Biochemist: The target is a PIN domain-containing protein from Bacteroidota.

Target sequence: MDRIFVDTDVIIDLLIDRKPFSDQAAIILSLSEYGNFKVYVSALTFANCYYILRKFSSHQKVISKLVQLSQIVEIMNVTKESILYSLHSSFKDFEDSIQHETAKSDTQIKLLITRNIKDYRKSNLSILSPEDYLKSL

Starting minibinder: MEAEKVAEYKKRAERLARQYENGEITIKEAVEGVLEVIREMRRDGIPTEDIDEILQILHALLADSRAAKLSLNSDDQ

Backbone model:
């Protein structure tokens, strides 16, 4: 079973229903429910989702959605090593470096799904947009 | 000729969705069938925008999944 890492932007698109990206993200996560592949996200994604979603809804509703998300995806630790590496990396965006290092910590993850493909151009992982991934199935 | 191919692919995907709705096949069978339509369309070189039509059918087929209910808006219906 393939292991794919899904970046925060894709999860946010789903949670706030940003069309057309939310439809794409919903398909990807729904397909993981049927055993086609397994979706991995970082622990940092959950913190960022909470912060962003609180602009739109109550604590209780946001936590309820994050509980539901946690039942669908695998949550990966953000380690001291990934932080320290990212403080010295060539990535322009510190958070993207952390996401990249987190995805790399599992050698079975070969694919990172994001709308910010340009931010990961130096990666050894395969980097696809949600749209490109779905059309490659 | 291209439009005829796309129409046939779309009819096939729609038929799979109806078979699921009618209880003739499982959700897993319907999803797998629609994914195979997408693979055939890709092999035929069908333009991206026509594959989007099949993805919309797949999205509708998956409406009862846990992931489809994750958005903040899904609780407001």

Every structure and effect discussed here is a computed prediction, not a measurement.

What does K69L+L70F do in the binder's helix 4?

Structural biologist: Predicted binding is greatly reduced. Leu70 nestles among the target's Leu14, Gln68, Leu69 and Ile72; phenylalanine leaves Gln68 and reaches Leu15 and Leu29. The binder's position 69 also loses its backbone hydrogen bond to target Lys65. The ring may be too bulky, but either edit could be responsible.

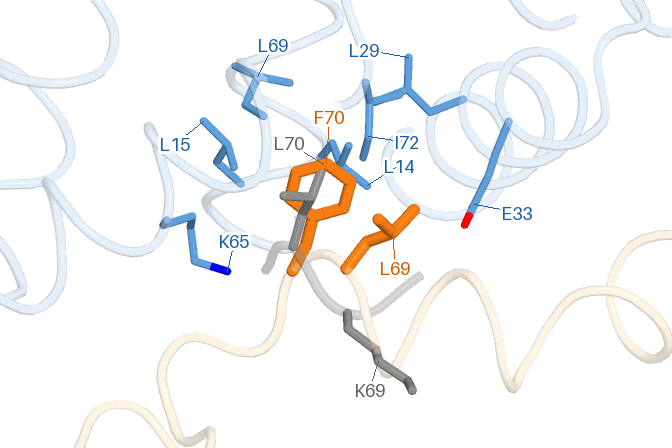
K69L+L70F near target Leu14, Lys65 and Ile72, with old side chains gray, new ones orange and target residues blue. Dashes in these pictures mark polar contacts in a single prediction; the text goes by what most predictions agree on, which may be fewer bonds.

Biochemist: And I27L+L55Q, in helices 2 and 3?

Structural biologist: It ranks far lower. Binder residue 27 still meets target Tyr34, but Gln55 only grazes the target where Leu55 rested against Leu134 and Lys135. A polar amide probably suits that greasy patch poorly.

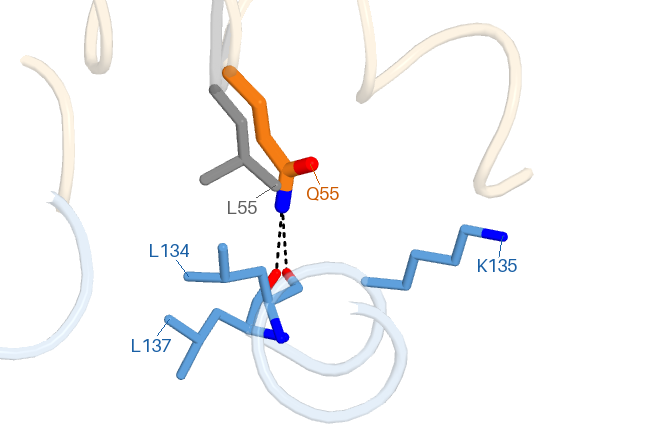
L55Q near target Leu134, Lys135 and Leu137, with the old binder laid onto the new pose.

Biochemist: What about I51D+L70Y?

Structural biologist: Computed binding drops steeply, and there is no reliable pose to explain why. Ile51, in helix 3, only brushed target Lys135. A charge there could unsettle the helix, or Tyr70 could crowd the leucine's hydrophobic site.

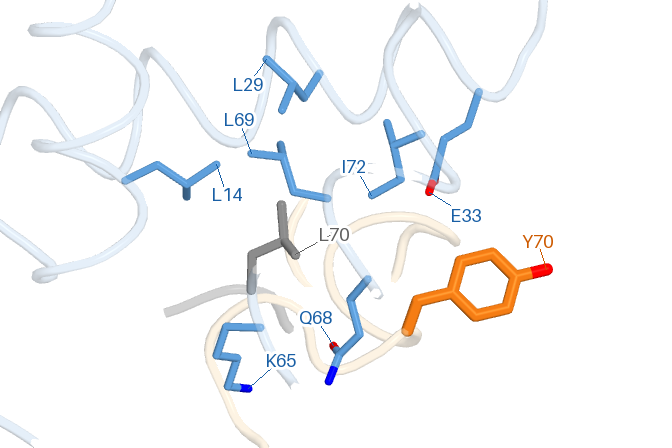
L70Y laid onto the earlier pose, near target Leu14, Leu69 and Ile72.

Biochemist: How does H59R+A67K fare?

Structural biologist: It underperforms badly in silico and cannot be placed with confidence. His59, in helix 3, hydrogen-bonded to target Asp23, while Ala67, in helix 4, sat against target Leu29 and Ser30. Long, charged replacements may not fit these close contacts.

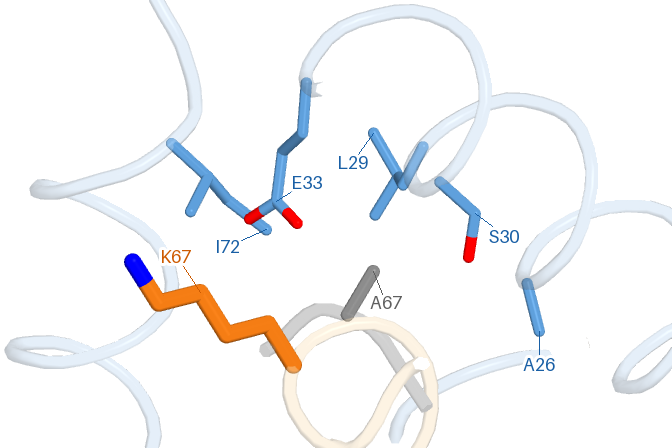
A67K beside target Leu29, Ser30 and Glu33.

Biochemist: And A67L+K69S?

Structural biologist: That ranks far lower too. Ser69 keeps the backbone bond to target Lys65, and Leu67 adds contact with target Ile72. However, neighboring binder Arg66 loses its contact with Ile72 and its backbone bond to target Glu33, suggesting that bulk at 67 displaces the helix.

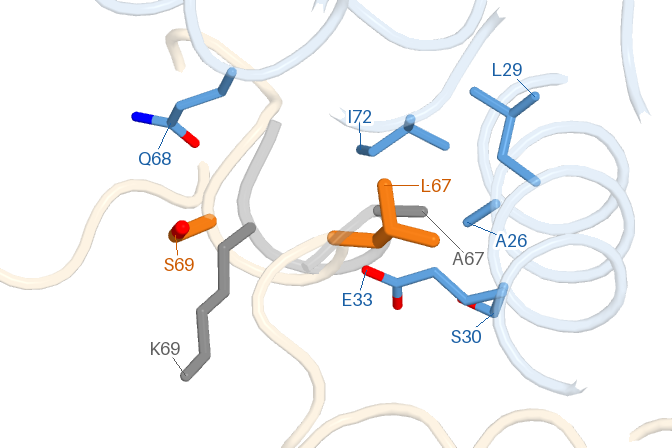
A67L+K69S near target Leu29, Glu33 and Ile72.

Biochemist: What happens with R39L+L72W?

Structural biologist: Predicted binding falls sharply. Arg39, in helix 2, donated a hydrogen bond to the backbone of target Leu137, which a leucine side chain cannot do. In the binder's tail, Trp72 keeps the backbone pairing with target Leu15 but loses Leu72's contacts with target Leu53 and Lys61.

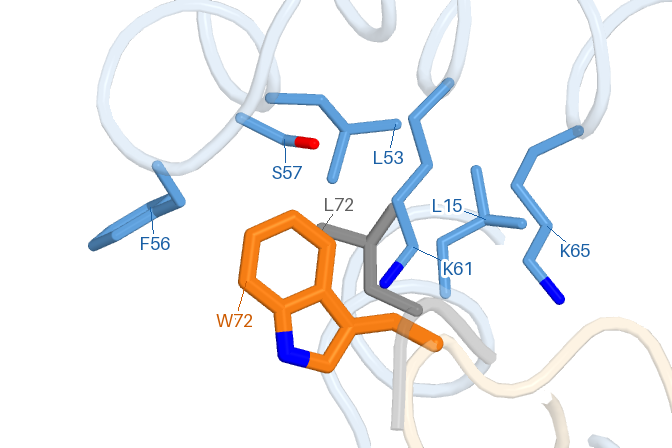
L72W among target Leu15, Leu53, Ser57 and Lys61.

Biochemist: What does the round with R66M+D76E show?

Structural biologist: Predicted binding is essentially unchanged, so the starting design remains the template. Met66, in helix 4, gives up arginine's salt bridge to target Glu33, keeps the backbone bond, and lies against target Gln68, Gln71 and Ile72. In the tail, Glu76 gains a salt bridge to target Lys61. Either the old bridge matters little or the changes offset each other.

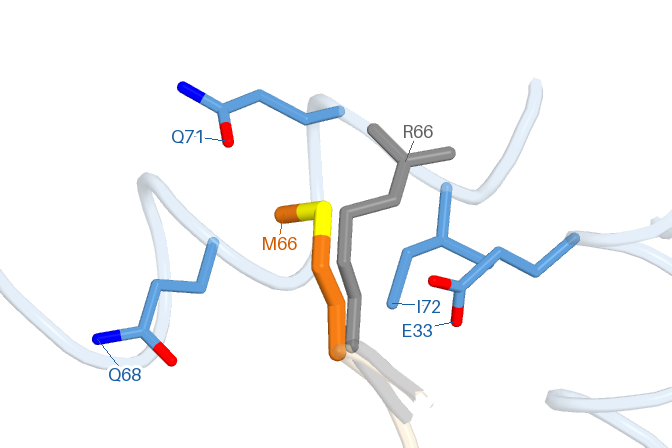
R66M near target Glu33, Gln68, Gln71 and Ile72.

Biochemist: And T48S+R66L?

Structural biologist: Predicted binding is improved, and this becomes the template. Ser48, in helix 3, keeps threonine's backbone bond to target Lys135 and adds a side-chain hydrogen bond. Leu66 keeps the backbone bond to target Glu33 and rests on Gln68, Gln71 and Ile72, while binder Ser65 gains contact with target Tyr34. Nonpolar packing seems an adequate substitute for the salt bridge, though the gain could come from either edit.

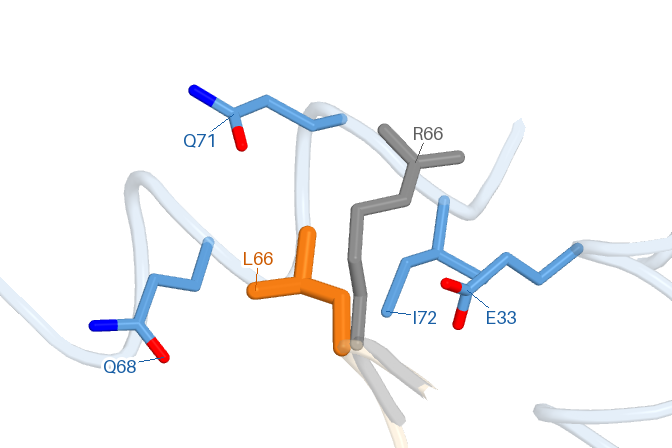
R66L against target Glu33, Gln68, Gln71 and Ile72.

Biochemist: On that template, what does L62I+K69A do?

Structural biologist: Computed binding goes down a long way. Ala69 retains its backbone bond, but Ile62, in helix 3, trades target Ile27 for Ala26, and binder Ser48 loses both bonds to target Lys135. Branching closer to the backbone may alter how the helix sits.

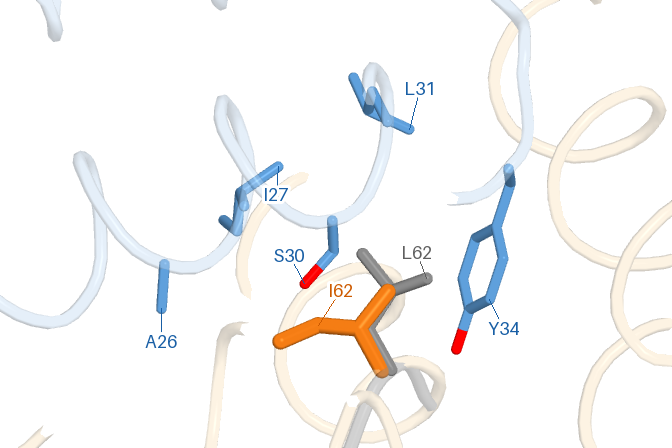
L62I near target Ala26, Ile27, Ser30 and Tyr34.

Biochemist: How about L35F+L70Y?

Structural biologist: The pair is predicted to be very damaging, leaving no trustworthy pose. Leu35, in helix 2, lay against target Leu137. Every variant with a ring at binder position 70 has fallen steeply, which hints at a size limit, although each carried another edit.

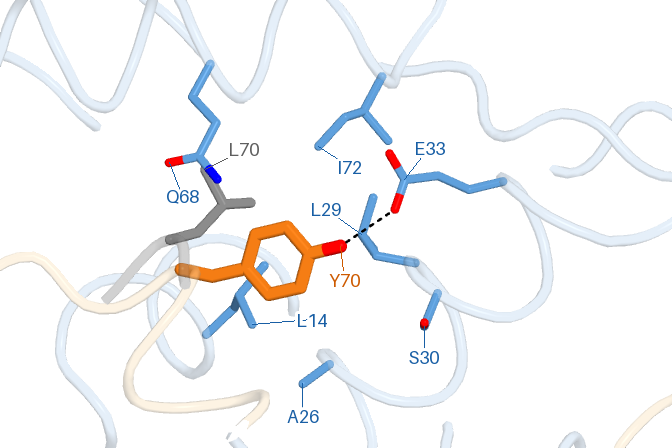
L70Y near target Leu14, Leu29 and Ile72.

Biochemist: And D64L+L66M?

Structural biologist: It ranks far lower, and the binder shifts. Loop residue Asp64 skimmed target Tyr34, whereas Leu64 finds no stable partner. Met66 loses the bond to target Glu33 and moves toward Leu14, Ala26 and Leu29. Methionine was tolerated earlier, so suspicion falls on D64L, though the background differs.

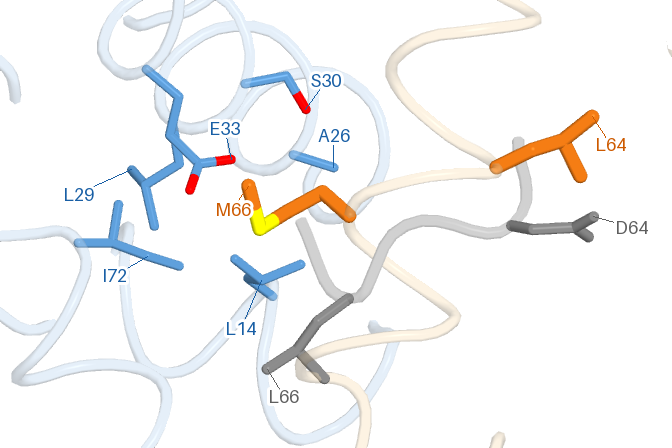
D64L+L66M with target Leu14, Leu29 and Glu33, the old binder laid onto the new pose.

Biochemist: What comes of R42A+L55V?

Structural biologist: Predicted binding is much reduced. Arg42, in helix 2, hydrogen-bonded to the backbone of target Lys135, which alanine hardly reaches. Val55 makes only glancing contact with target Ile27 and Leu134. Both replacements look too short.

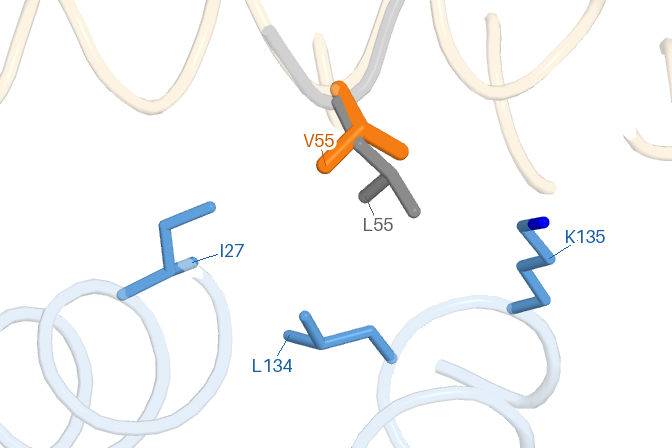
L55V near target Ile27, Leu134 and Lys135.

Biochemist: And L35R+L58F?

Structural biologist: It heavily underperforms in silico, with no dependable placement. Binder Leu35 and Leu58 covered target Leu137 and Ile27, respectively. Adding charge at one hydrophobic contact and bulk at the other plausibly spoils the fit.

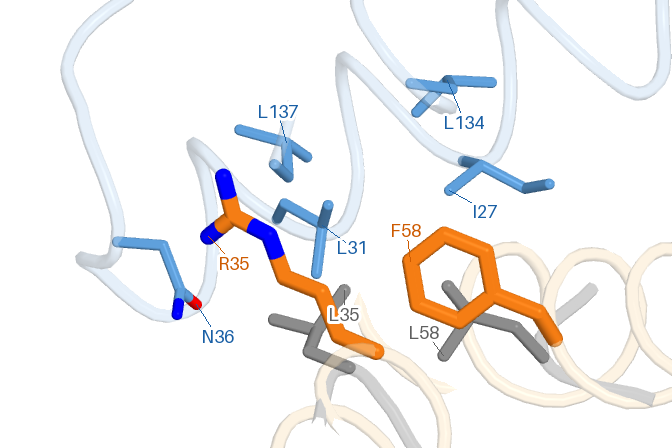
L35R+L58F laid onto the earlier pose, near target Ile27, Leu31 and Leu137.

Biochemist: What about R39E+L62D?

Structural biologist: Computed binding plunges, and the pose is uncertain. Glutamate cannot donate Arg39's hydrogen bond, and aspartate would put a charge where Leu62 lay against target Ile27 and Tyr34. Either could be costly.

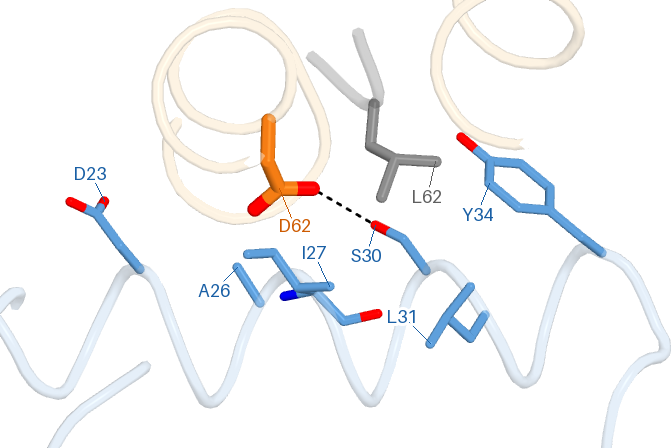
L62D near target Ile27, Leu31 and Tyr34.

Biochemist: How does L35Y+L62R compare?

Structural biologist: It ranks far below the template, again without a credible pose. Both edits replace packing leucines with larger, more polar residues. Variants with either charge at binder position 62 have now fared poorly, consistent with a hydrophobic site.

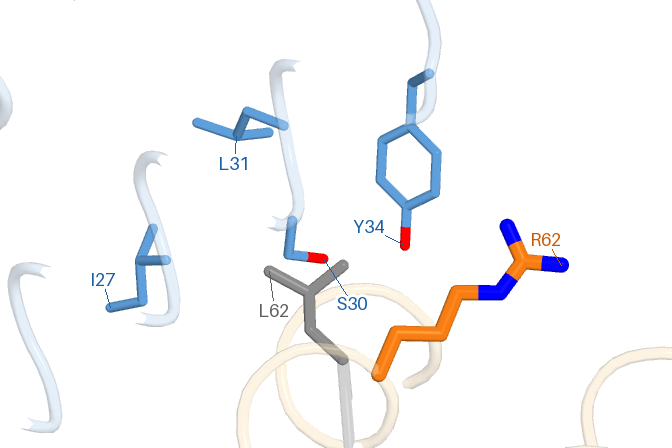
L62R beside target Ile27, Ser30, Leu31 and Tyr34.

Biochemist: And R42N+I51L?

Structural biologist: Computed binding goes up, and both edits are kept. Asn42 loses arginine's packing against target Lys135 and Ser136, but its amide preserves the hydrogen bond to the Lys135 backbone, which alanine could not. Leu51 leans on that lysine as Ile51 does in the template. The contacts do not explain the gain.

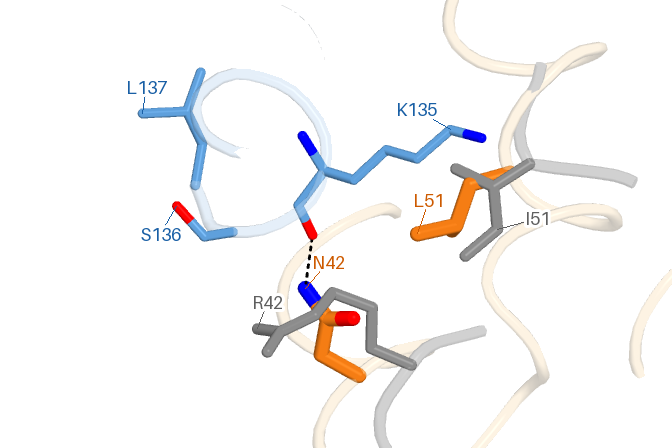
R42N+I51L near target Lys135, Ser136 and Leu137.

Biochemist: Which design ranks highest overall?

Structural biologist: The one carrying R42N+T48S+I51L+R66L, which ranks far above the start and has a confidently predicted interface.

Final sequence: MEAEKVAEYKKRAERLARQYENGEITIKEAVEGVLEVIREMNRDGIPSEDLDEILQILHALLADSLAAKLSLNSDDQ

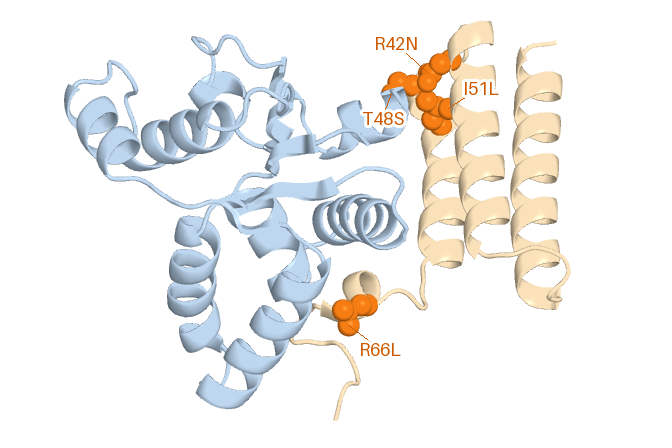
The final complex, with the target pale blue, the binder pale orange and the changed side chains as orange spheres.

Biochemist: So what does this target want from a binder?

Structural biologist: The edits came in pairs, so preferences at single positions are inferences. The predictions favor a run of leucines: binder 35, 51 and 55 against the target's Leu134, Lys135 and Leu137 patch; 58 and 62 along the target helix bearing Ile27 and Tyr34; 66 and 70 around target Ile72; and 72 beside target Leu53. Position 67 seems best kept as small as alanine.

Around these, they favor hydrogen-bonding side chains: binder Arg39 and Asn42 to the target's C-terminal backbone, Ser48 to target Lys135, and His59 to target Asp23. The salt bridge from position 66 appears dispensable, while Asp64 may be worth keeping despite its scant contact.

They disfavor aromatic rings in place of the packing leucines, charges at 35, 51, 62 or 67, a shorter or polar residue at 55, and even isoleucine at 62. For predicted binding, shape seems to matter as much as hydrophobicity.